# Mutating an antibody Fv against a Bacillaceae glutaredoxin family protein

The starting design was an antibody Fv docked across a helix and neighbouring loops of its target, a glutaredoxin family protein from Bacillaceae. All structures and binding outcomes here are computer predictions, not measurements.

Target sequence: MTKITIFTQTGCYPCIVLKHWLQQEKIDFVEKNITEDEQALEEFKELNLEFTPVSYIEHKGVKHQVLGISQKKFSNILSS

Starting design: VH: EVQLVESGGGLIQPGGSLRLSCAASGFTISDYFMSWVRQAPGKGLEWVSVILYASNIHYADSVKGRFTISRDNSKNTLYLQMSSLRAEDTAVYYCARSTNGYLDYWGQGTMVTVSS VL: DIQMTQSPFTLSASVGDRVTITCRASQSVYDFLNWYQQKPGKAPKLLIYAASSLHSGVPSRFSGSESGTDFTLTISSLQPEDFATYYCQQTYNLPLTFGQGTKVEIK

Predicted starting complex, target first:
């Protein structure tokens, strides 16, 4: 079982790039846009995050964090 | 072997319209983000537009509402439809392929001159 | 909009010189900063992406670095083919803005 959540913000071009890549690879994800969703912003602050995008991947019961747009890190996690 | 060739530039009066084309070869245009960047004579580079997929299109404020980026995947071609042209739109227009946000291949450019 | 301020506007140098060009972002762009080279009458070419990563085929004399919102392109030993105009570009926030350019001229 794999669950992917990404934190984004409006105007963030790397966020747009990451979402596009995930969609092209047919990888399901939940977007938490900190500009448009107050709960997403509160969660972002509670996690002490400083920039977007940041991805949280739960794969086979293991939780991972990927900062930025690293397709290689995503692929390595999902193939493990 | 990646190649981008722009065409459709020319002299046009203010208020006029032009459509620029960018024929791509050596790659499939639908696999990449595609951008237009312009350069006024003797000036620097200015980003104009990017298309990621049909519903994810972005424009510089200076052209928003007047320019439309599109592509025809069957012809492997990118377009920029320009309308309500102004003197300040005078520039060489480049199409470029985007990889992870950076522009790794550029065409040779096509000149658009907007003058009375 | 994020403004990218390059300095100097023009730089005169001799073959073999170490050349440094700077680009300052008006706010944080992290490592989402690219460098392009443009020769007269030609399209730009990508040199460096992600602030410090060399694009394929770019000579190792080119390097990029960052400190906060300040970015530096360095040519360790200038060659005849390096006389050109250099542009930085941020790709963190739309619109995707370029610096105004730095022209490197023969001394």
């Amino acid at each position: 079982m794999t669950k992917i959540t990404i934190f984004t913000q409006t105007g963030c071009y790397p966020c747009i790039v990451l979402k596009h890549w995930l969609q092209q690879e047919k990888i399901d994800f939940v977007e938490k846009n900190i500009t448009e969703d107050e709960q997403a912003l509160e969660e972002f602050k509670e996690l002490n995050l400083e920039f977007t995008p940041v991805s949280y991947i739960e794969h086979k019961g293991v939780k991972h964090q990927v900062l930025g747009i690293s397709q290689k890190k995503f692929s390595n996690i999902l193939s493990s | 072997e990646v190649q981008l060739v722009e065409s459709g530039g020319g002299l046009i009066q203010p208020g006029g319209s032009l459509r620029l084309s960018c024929a791509a070869s050596g790659f499939t245009i639908s696999d990449y983000f595609m951008s237009w960047v312009r350069q006024a004579p003797g000036k620097g580079l200015e980003w104009v537009s990017v298309i990621l997929y049909a519903s994810n299109i972005h424009y510089a404020d200076s052209v928003k509402g007047r320019f439309t980026i599109s592509r025809d995947n069957s012809k492997n071609t990118l377009y920029l439809q320009m309308s309500s042209l102004r003197a300040e739109d005078t520039a060489v227009y480049y199409c470029a392929r985007s990889t992870n946000g950076y522009l790794d291949y550029w065409g040779q450019g096509t000149m658009v001159t907007v003058s009375s | 909009d994020i403004q990218m301020t390059q300095s100097p506007f023009t730089l005169s140098a001799s073959v073999g010189d170490r050349v440094t060009i700077t680009c300052r972002a008006s706010q944080s762009v992290y490592d989402f900063l690219n460098w392009y080279q443009q020769k007269p009458g030609k399209a730009p070419k990508l040199l460096i992406y992600a602030a410090s990563s060399l694009h394929s085929g770019v000579p190792s004399r080119f390097s990029g670095s960052e400190s906060g919102t300040d970015f530096t392109l360095t040519i360790s030993s200038l060659q005849p083919e390096d006389f050109a105009t250099y542009y930085c570009q941020q790709t963190y926030n739309l619109p995707l803005t370029f610096g105004q350019g730095t022209k490197v001229e023969i001394k």

Numbering is sequential along each chain, and binder residues are marked heavy or light. The heavy chain lay along the helix: heavy F33 rested on target V17 and H20, heavy L52 and H58 on target I16, and heavy Y53 on target H20. Light Y92 and L94 made backbone-to-backbone hydrogen bonds with target Y13 and G11, respectively. Light Y30 hydrogen-bonded to the backbone of target E50 and leaned on target F51.

## Trial 1: heavy N56->D + heavy N100->K

Heavy N56, in CDR-H2, grazed target I16, while heavy N100, in CDR-H3, hydrogen-bonded to target Q71. Predicted affinity rose, and both mutations were kept. The aspartate still only grazed I16, and the lysine lost the hydrogen bond, so the contacts do not explain the gain. Neither mutation can be credited alone.

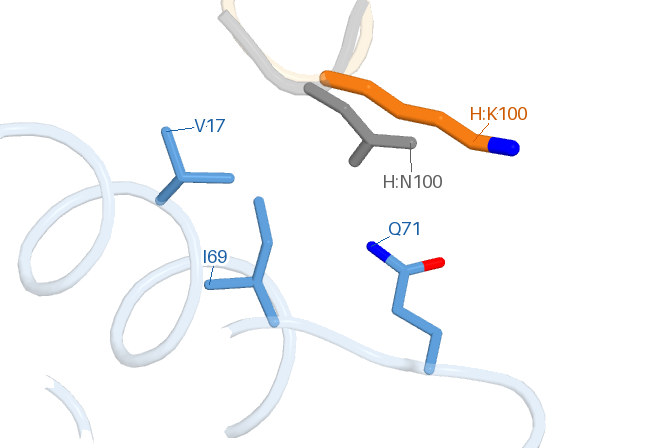
Heavy N100->K near target V17, I69 and Q71, with the old side chain gray, the new one orange and the target blue. Here and below, any dashes link polar atoms that lie close in one sampled model; the description keeps to bonds found in a majority of the models.

## Trial 2: light L94->F + light L96->Y

Both CDR-L3 leucines rested against target Y13, and light L94 also bonded to the backbone of target G11. Predicted affinity fell sharply, and the pair was dropped. The variant could not be placed reliably. Two aromatic rings may have crowded Y13, though either could have been responsible.

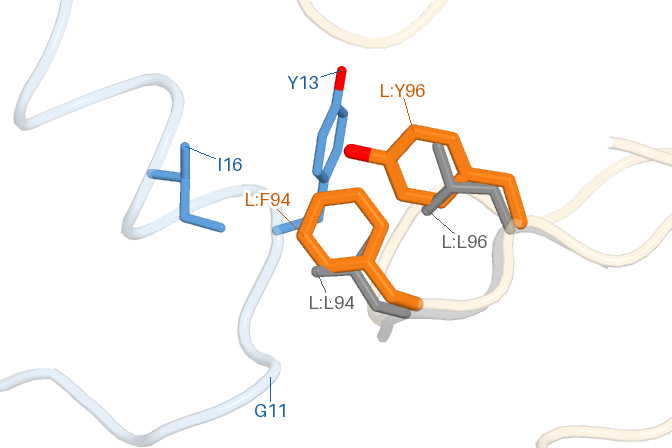
Light L94->F + light L96->Y, laid onto the earlier pose beside target G11, Y13 and I16.

## Trial 3: heavy Y53->N

Heavy Y53, in CDR-H2, lay against target H20 and Q23 and hydrogen-bonded to Q23. The mutation brought a large rise in predicted affinity and was carried forward. Asparagine touched H20 and hydrogen-bonded to it, while light F32 lost contact with target I69. A compact polar side chain probably fitted this part of the helix better than a bulky ring.

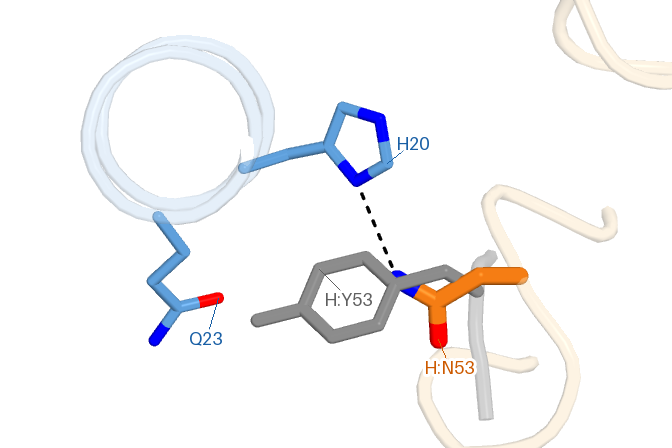
Heavy Y53->N beside target H20 and Q23.

## Trial 4: light F32->L

Light F32, in CDR-L1, sat on target P14. Predicted affinity fell, so phenylalanine stayed. Leucine also reached P14, but aromatic faces stack well on proline rings, which a branched side chain may have imitated poorly.

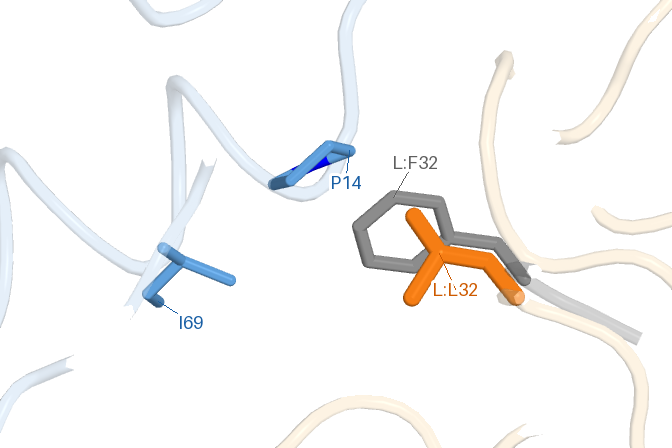
Light F32->L with target P14 and I69.

## Trial 5: light N93->L + light L96->V

In CDR-L3, light N93 skimmed target G11, C12 and Y13, and light L96 pressed on Y13. Predicted affinity held steady, and neither mutation was kept. The new leucine reached target Q9 and C12, and both valine and light T91 lay against Y13, but heavy N53 lost its hold on target H20. Gains and losses may have cancelled.

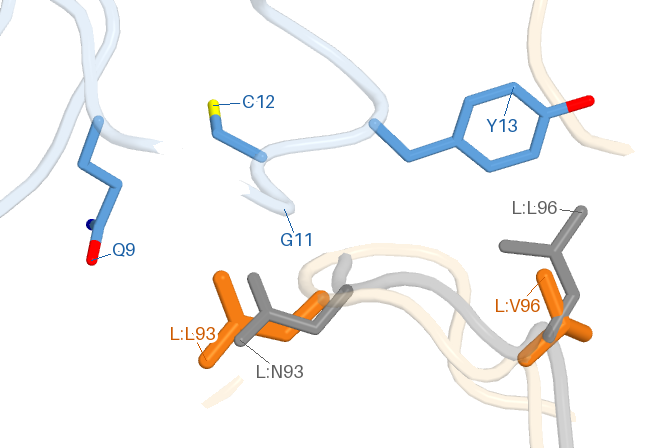
Light N93->L + light L96->V near target Q9, G11, C12 and Y13.

## Trial 6: light N93->M

Light N93, in faint contact with target G11, C12 and Y13, was now mutated alone. Predicted affinity rose, making this the best design so far. Methionine settled against target Q9, G11 and C12, although light L94 lost its packing on Y13. The long, flexible side chain probably followed the loop's surface more closely than asparagine could.

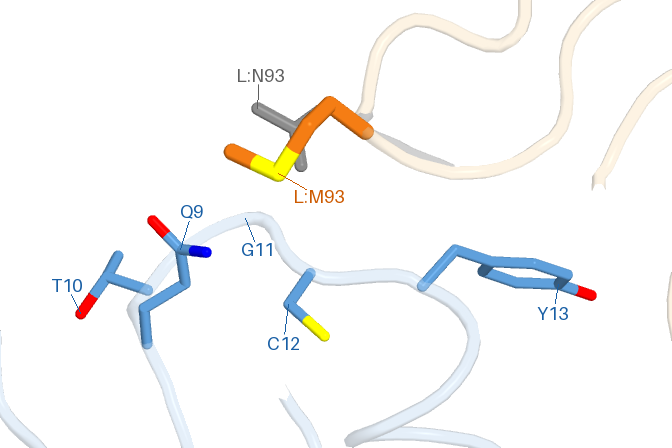
Light N93->M alongside target Q9 through Y13.

## Trial 7: heavy H58->Y + light F32->Y

By now heavy H58, in CDR-H2, only brushed target I16, and light F32 contacted target P14 and F51. Predicted affinity hardly moved, and the pair was set aside. Heavy Y58 packed against I16, while light Y32 kept P14 but lost F51. This trial alone could not distinguish two neutral mutations from opposing ones.

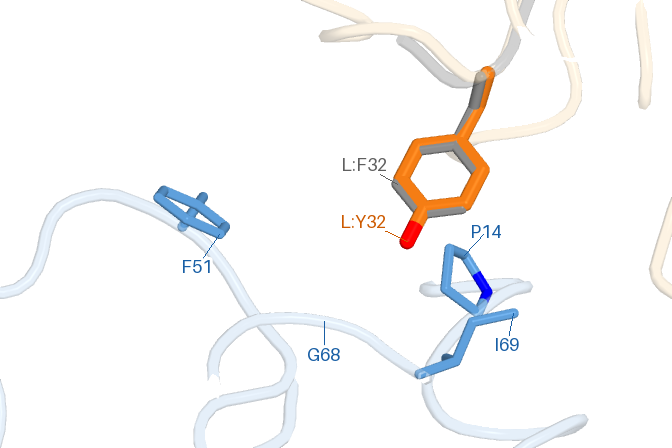
Light F32->Y among target P14, F51, G68 and I69.

## Trial 8: heavy H58->Y

Heavy H58, at the fringe of target I16, was next replaced by itself. Predicted affinity was essentially unchanged, and histidine remained. The larger ring again lay against I16, suggesting that extra contact there was worth little.

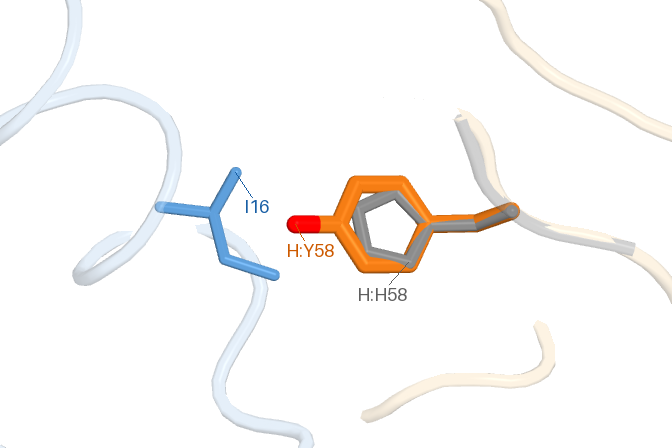
Heavy H58->Y next to target I16.

## Trial 9: light M93->A

Light M93 covered target Q9, G11 and C12. With alanine, predicted affinity fell, so methionine was retained. The lone methyl group left only glancing contacts with target G11 and Y13, although light L94 regained its packing on Y13. This supported the idea that methionine's reach mattered.

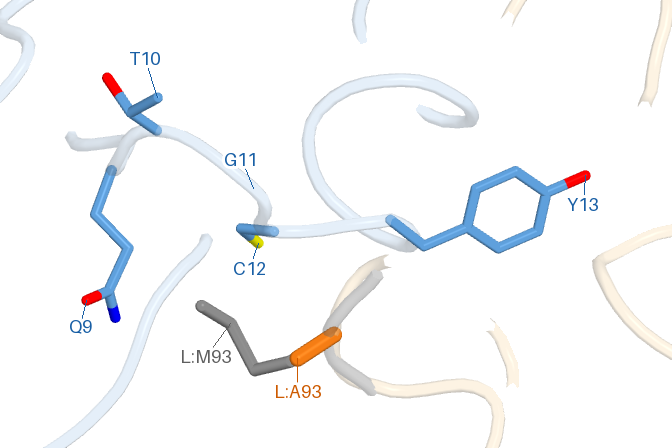
Light M93->A beside target Q9 through Y13.

## Trial 10: light T91->N + light M93->L

Light T91, in CDR-L3, grazed target Y13 and P14, while light M93 lay on target Q9, G11 and C12. Predicted affinity fell, and both mutations were discarded. Asparagine stayed marginal, leucine kept Q9 and C12 but missed G11, and light L94 returned to Y13. Leucine's branched shape may have fitted less well, but the asparagine could also have contributed.

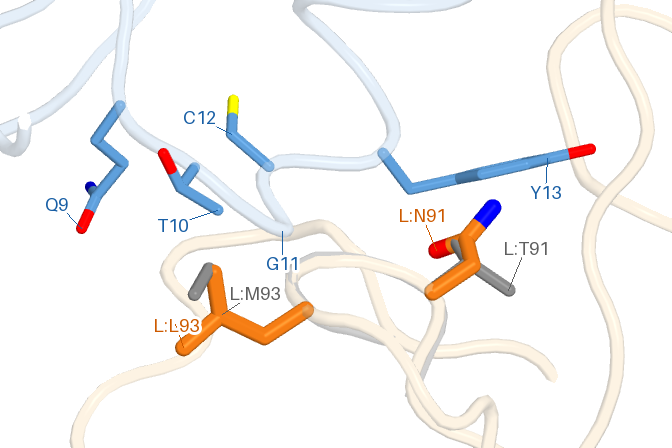
Light T91->N + light M93->L with target Q9 through Y13.

## Trial 11: light F32->Y + light T91->V

Light F32 rested on target P14 and F51, and light T91 lightly met target Y13 and P14. No clear change in predicted affinity followed, and neither mutation was adopted. Tyrosine held only P14. Valine, similar in shape to threonine, remained just as peripheral, which may explain its being tolerated.

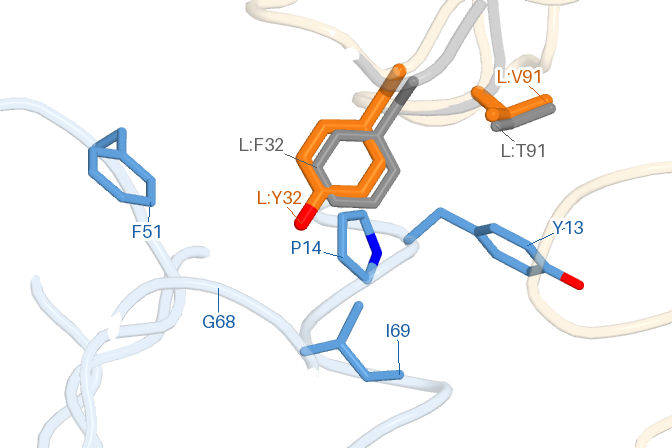
Light F32->Y + light T91->V near target Y13, P14, F51 and I69.

## Trial 12: light F32->Y

Light F32, the partner of target P14 and F51, was then mutated alone. Predicted affinity stayed level, and phenylalanine was kept. Tyrosine retained P14 but not F51, and light Y92 lost a hydrogen bond to target T52. Given the fall with leucine, an aromatic ring on P14 seemed to be the important feature.

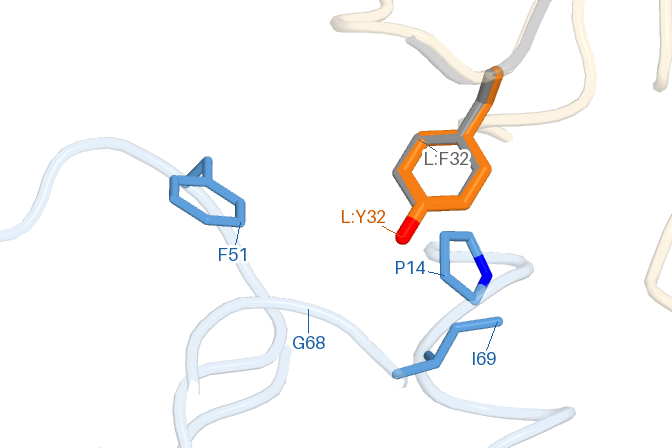
Light F32->Y beside target P14, F51, G68 and I69.

## Trial 13: light Y92->V + light M93->T

Light Y92 bonded to the backbone of target Y13, packed against target P14 and F51, and hydrogen-bonded to both the backbone and side chain of target T52. Light M93 covered target Q9, G11 and C12. Predicted affinity fell steeply, and the pair was rejected.

Valine preserved only the backbone bond to Y13, and threonine traded methionine's packing for a hydrogen bond to the G11 backbone. Both short side chains probably left too much surface uncovered, though their shares of the loss cannot be separated.

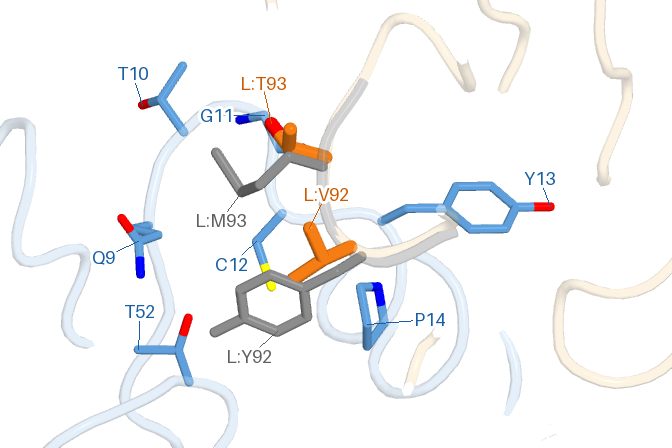
Light Y92->V + light M93->T with target Q9 through P14 and T52.

## Trial 14: heavy I29->F

Heavy I29, in CDR-H1, had no lasting contact with the target. Predicted affinity was about the same, and isoleucine stayed. Phenylalanine found no partner either, presumably because the position lay outside the interface.

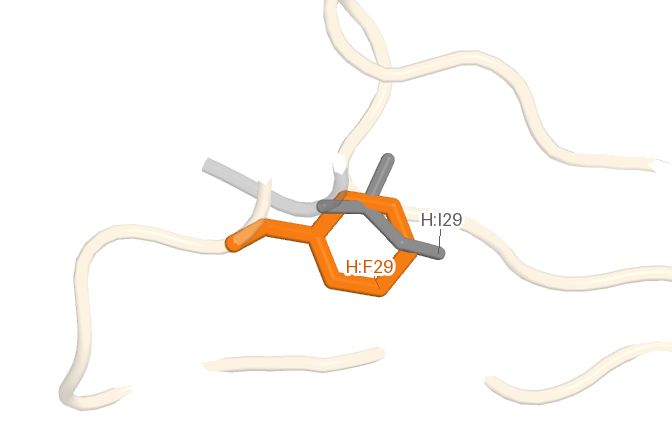
Heavy I29->F, with no target residue near enough to draw.

## Trial 15: light L96->G

Light L96 pressed against target Y13. Removing its side chain made predicted affinity fall, so leucine was retained. Glycine made no stable contact, and light L94 regained Y13 without making up the difference. Lost hydrophobic packing or a floppier loop could explain the fall.

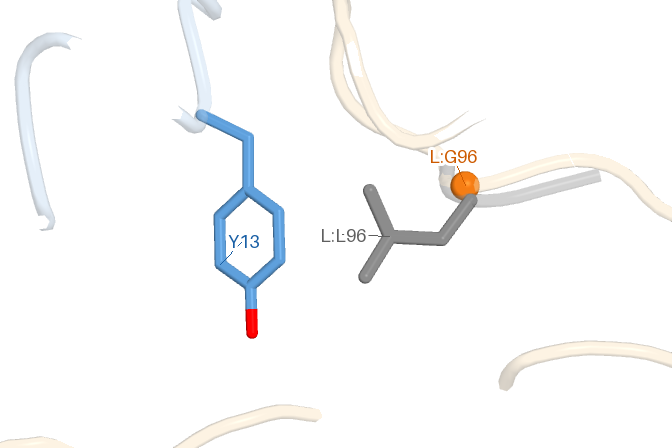
Light L96->G beside target Y13.

## Trial 16: heavy D56->E

Heavy D56 scarcely reached target I16. The mutation left predicted affinity about where it was and was not kept. The longer glutamate lay against I16, but as with heavy Y58, more contact there apparently added little.

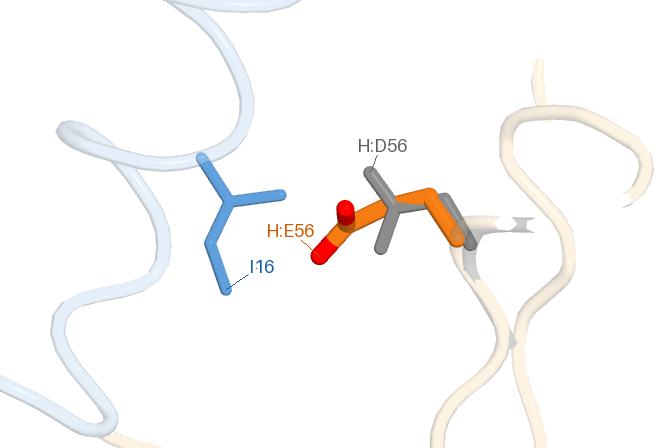
Heavy D56->E next to target I16.

## The final design

The overall best design came from trial 6 and carried heavy N56->D + heavy N100->K + heavy Y53->N + light N93->M. Its predicted affinity was far above that of the start, and its interface was modelled with confidence.

Final design: VH: EVQLVESGGGLIQPGGSLRLSCAASGFTISDYFMSWVRQAPGKGLEWVSVILNASDIHYADSVKGRFTISRDNSKNTLYLQMSSLRAEDTAVYYCARSTKGYLDYWGQGTMVTVSS VL: DIQMTQSPFTLSASVGDRVTITCRASQSVYDFLNWYQQKPGKAPKLLIYAASSLHSGVPSRFSGSESGTDFTLTISSLQPEDFATYYCQQTYMLPLTFGQGTKVEIK

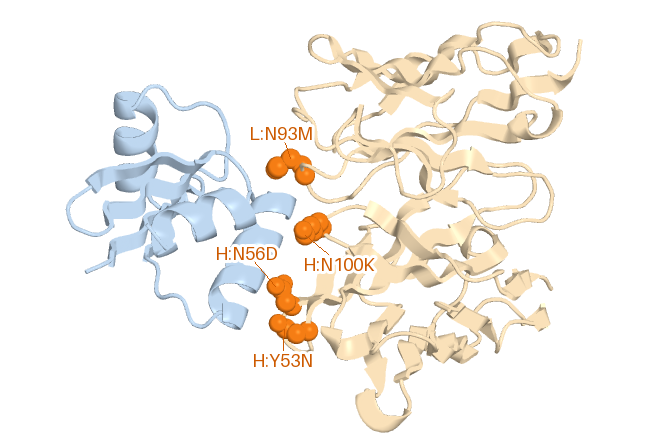
The final complex, with the target pale blue, the binder pale orange and the mutated side chains as orange spheres.

## What this target wants from a binder

The predictions favor a CDR-L3 fitted closely to target Q9 through P14. Light Y92 and L94 supplied backbone hydrogen bonds, and the tyrosine also engaged target P14, F51 and T52. Light 93 did best with long, flexible methionine, and light 96 with an aliphatic side chain on target Y13. Nearby, light 32 preferred an aromatic ring on target P14, while light Y30, never varied, held target E50 and F51.

Along the helix, the hydrophobic heavy F33 and L52, also never varied, covered target I16, V17 and H20. The predictions strongly favor small, polar asparagine over tyrosine at heavy 53, although its bond to H20 was not among the final design's main contacts. They support heavy D56 and K100 only as a pair.

The modelled results argue against putting aromatic rings at light 94 and 96 together, shortening light 92 and 93 together, stripping light 93 or 96 to a minimal residue, or placing leucine at light 32. Extra packing on target I16 brought no predicted benefit.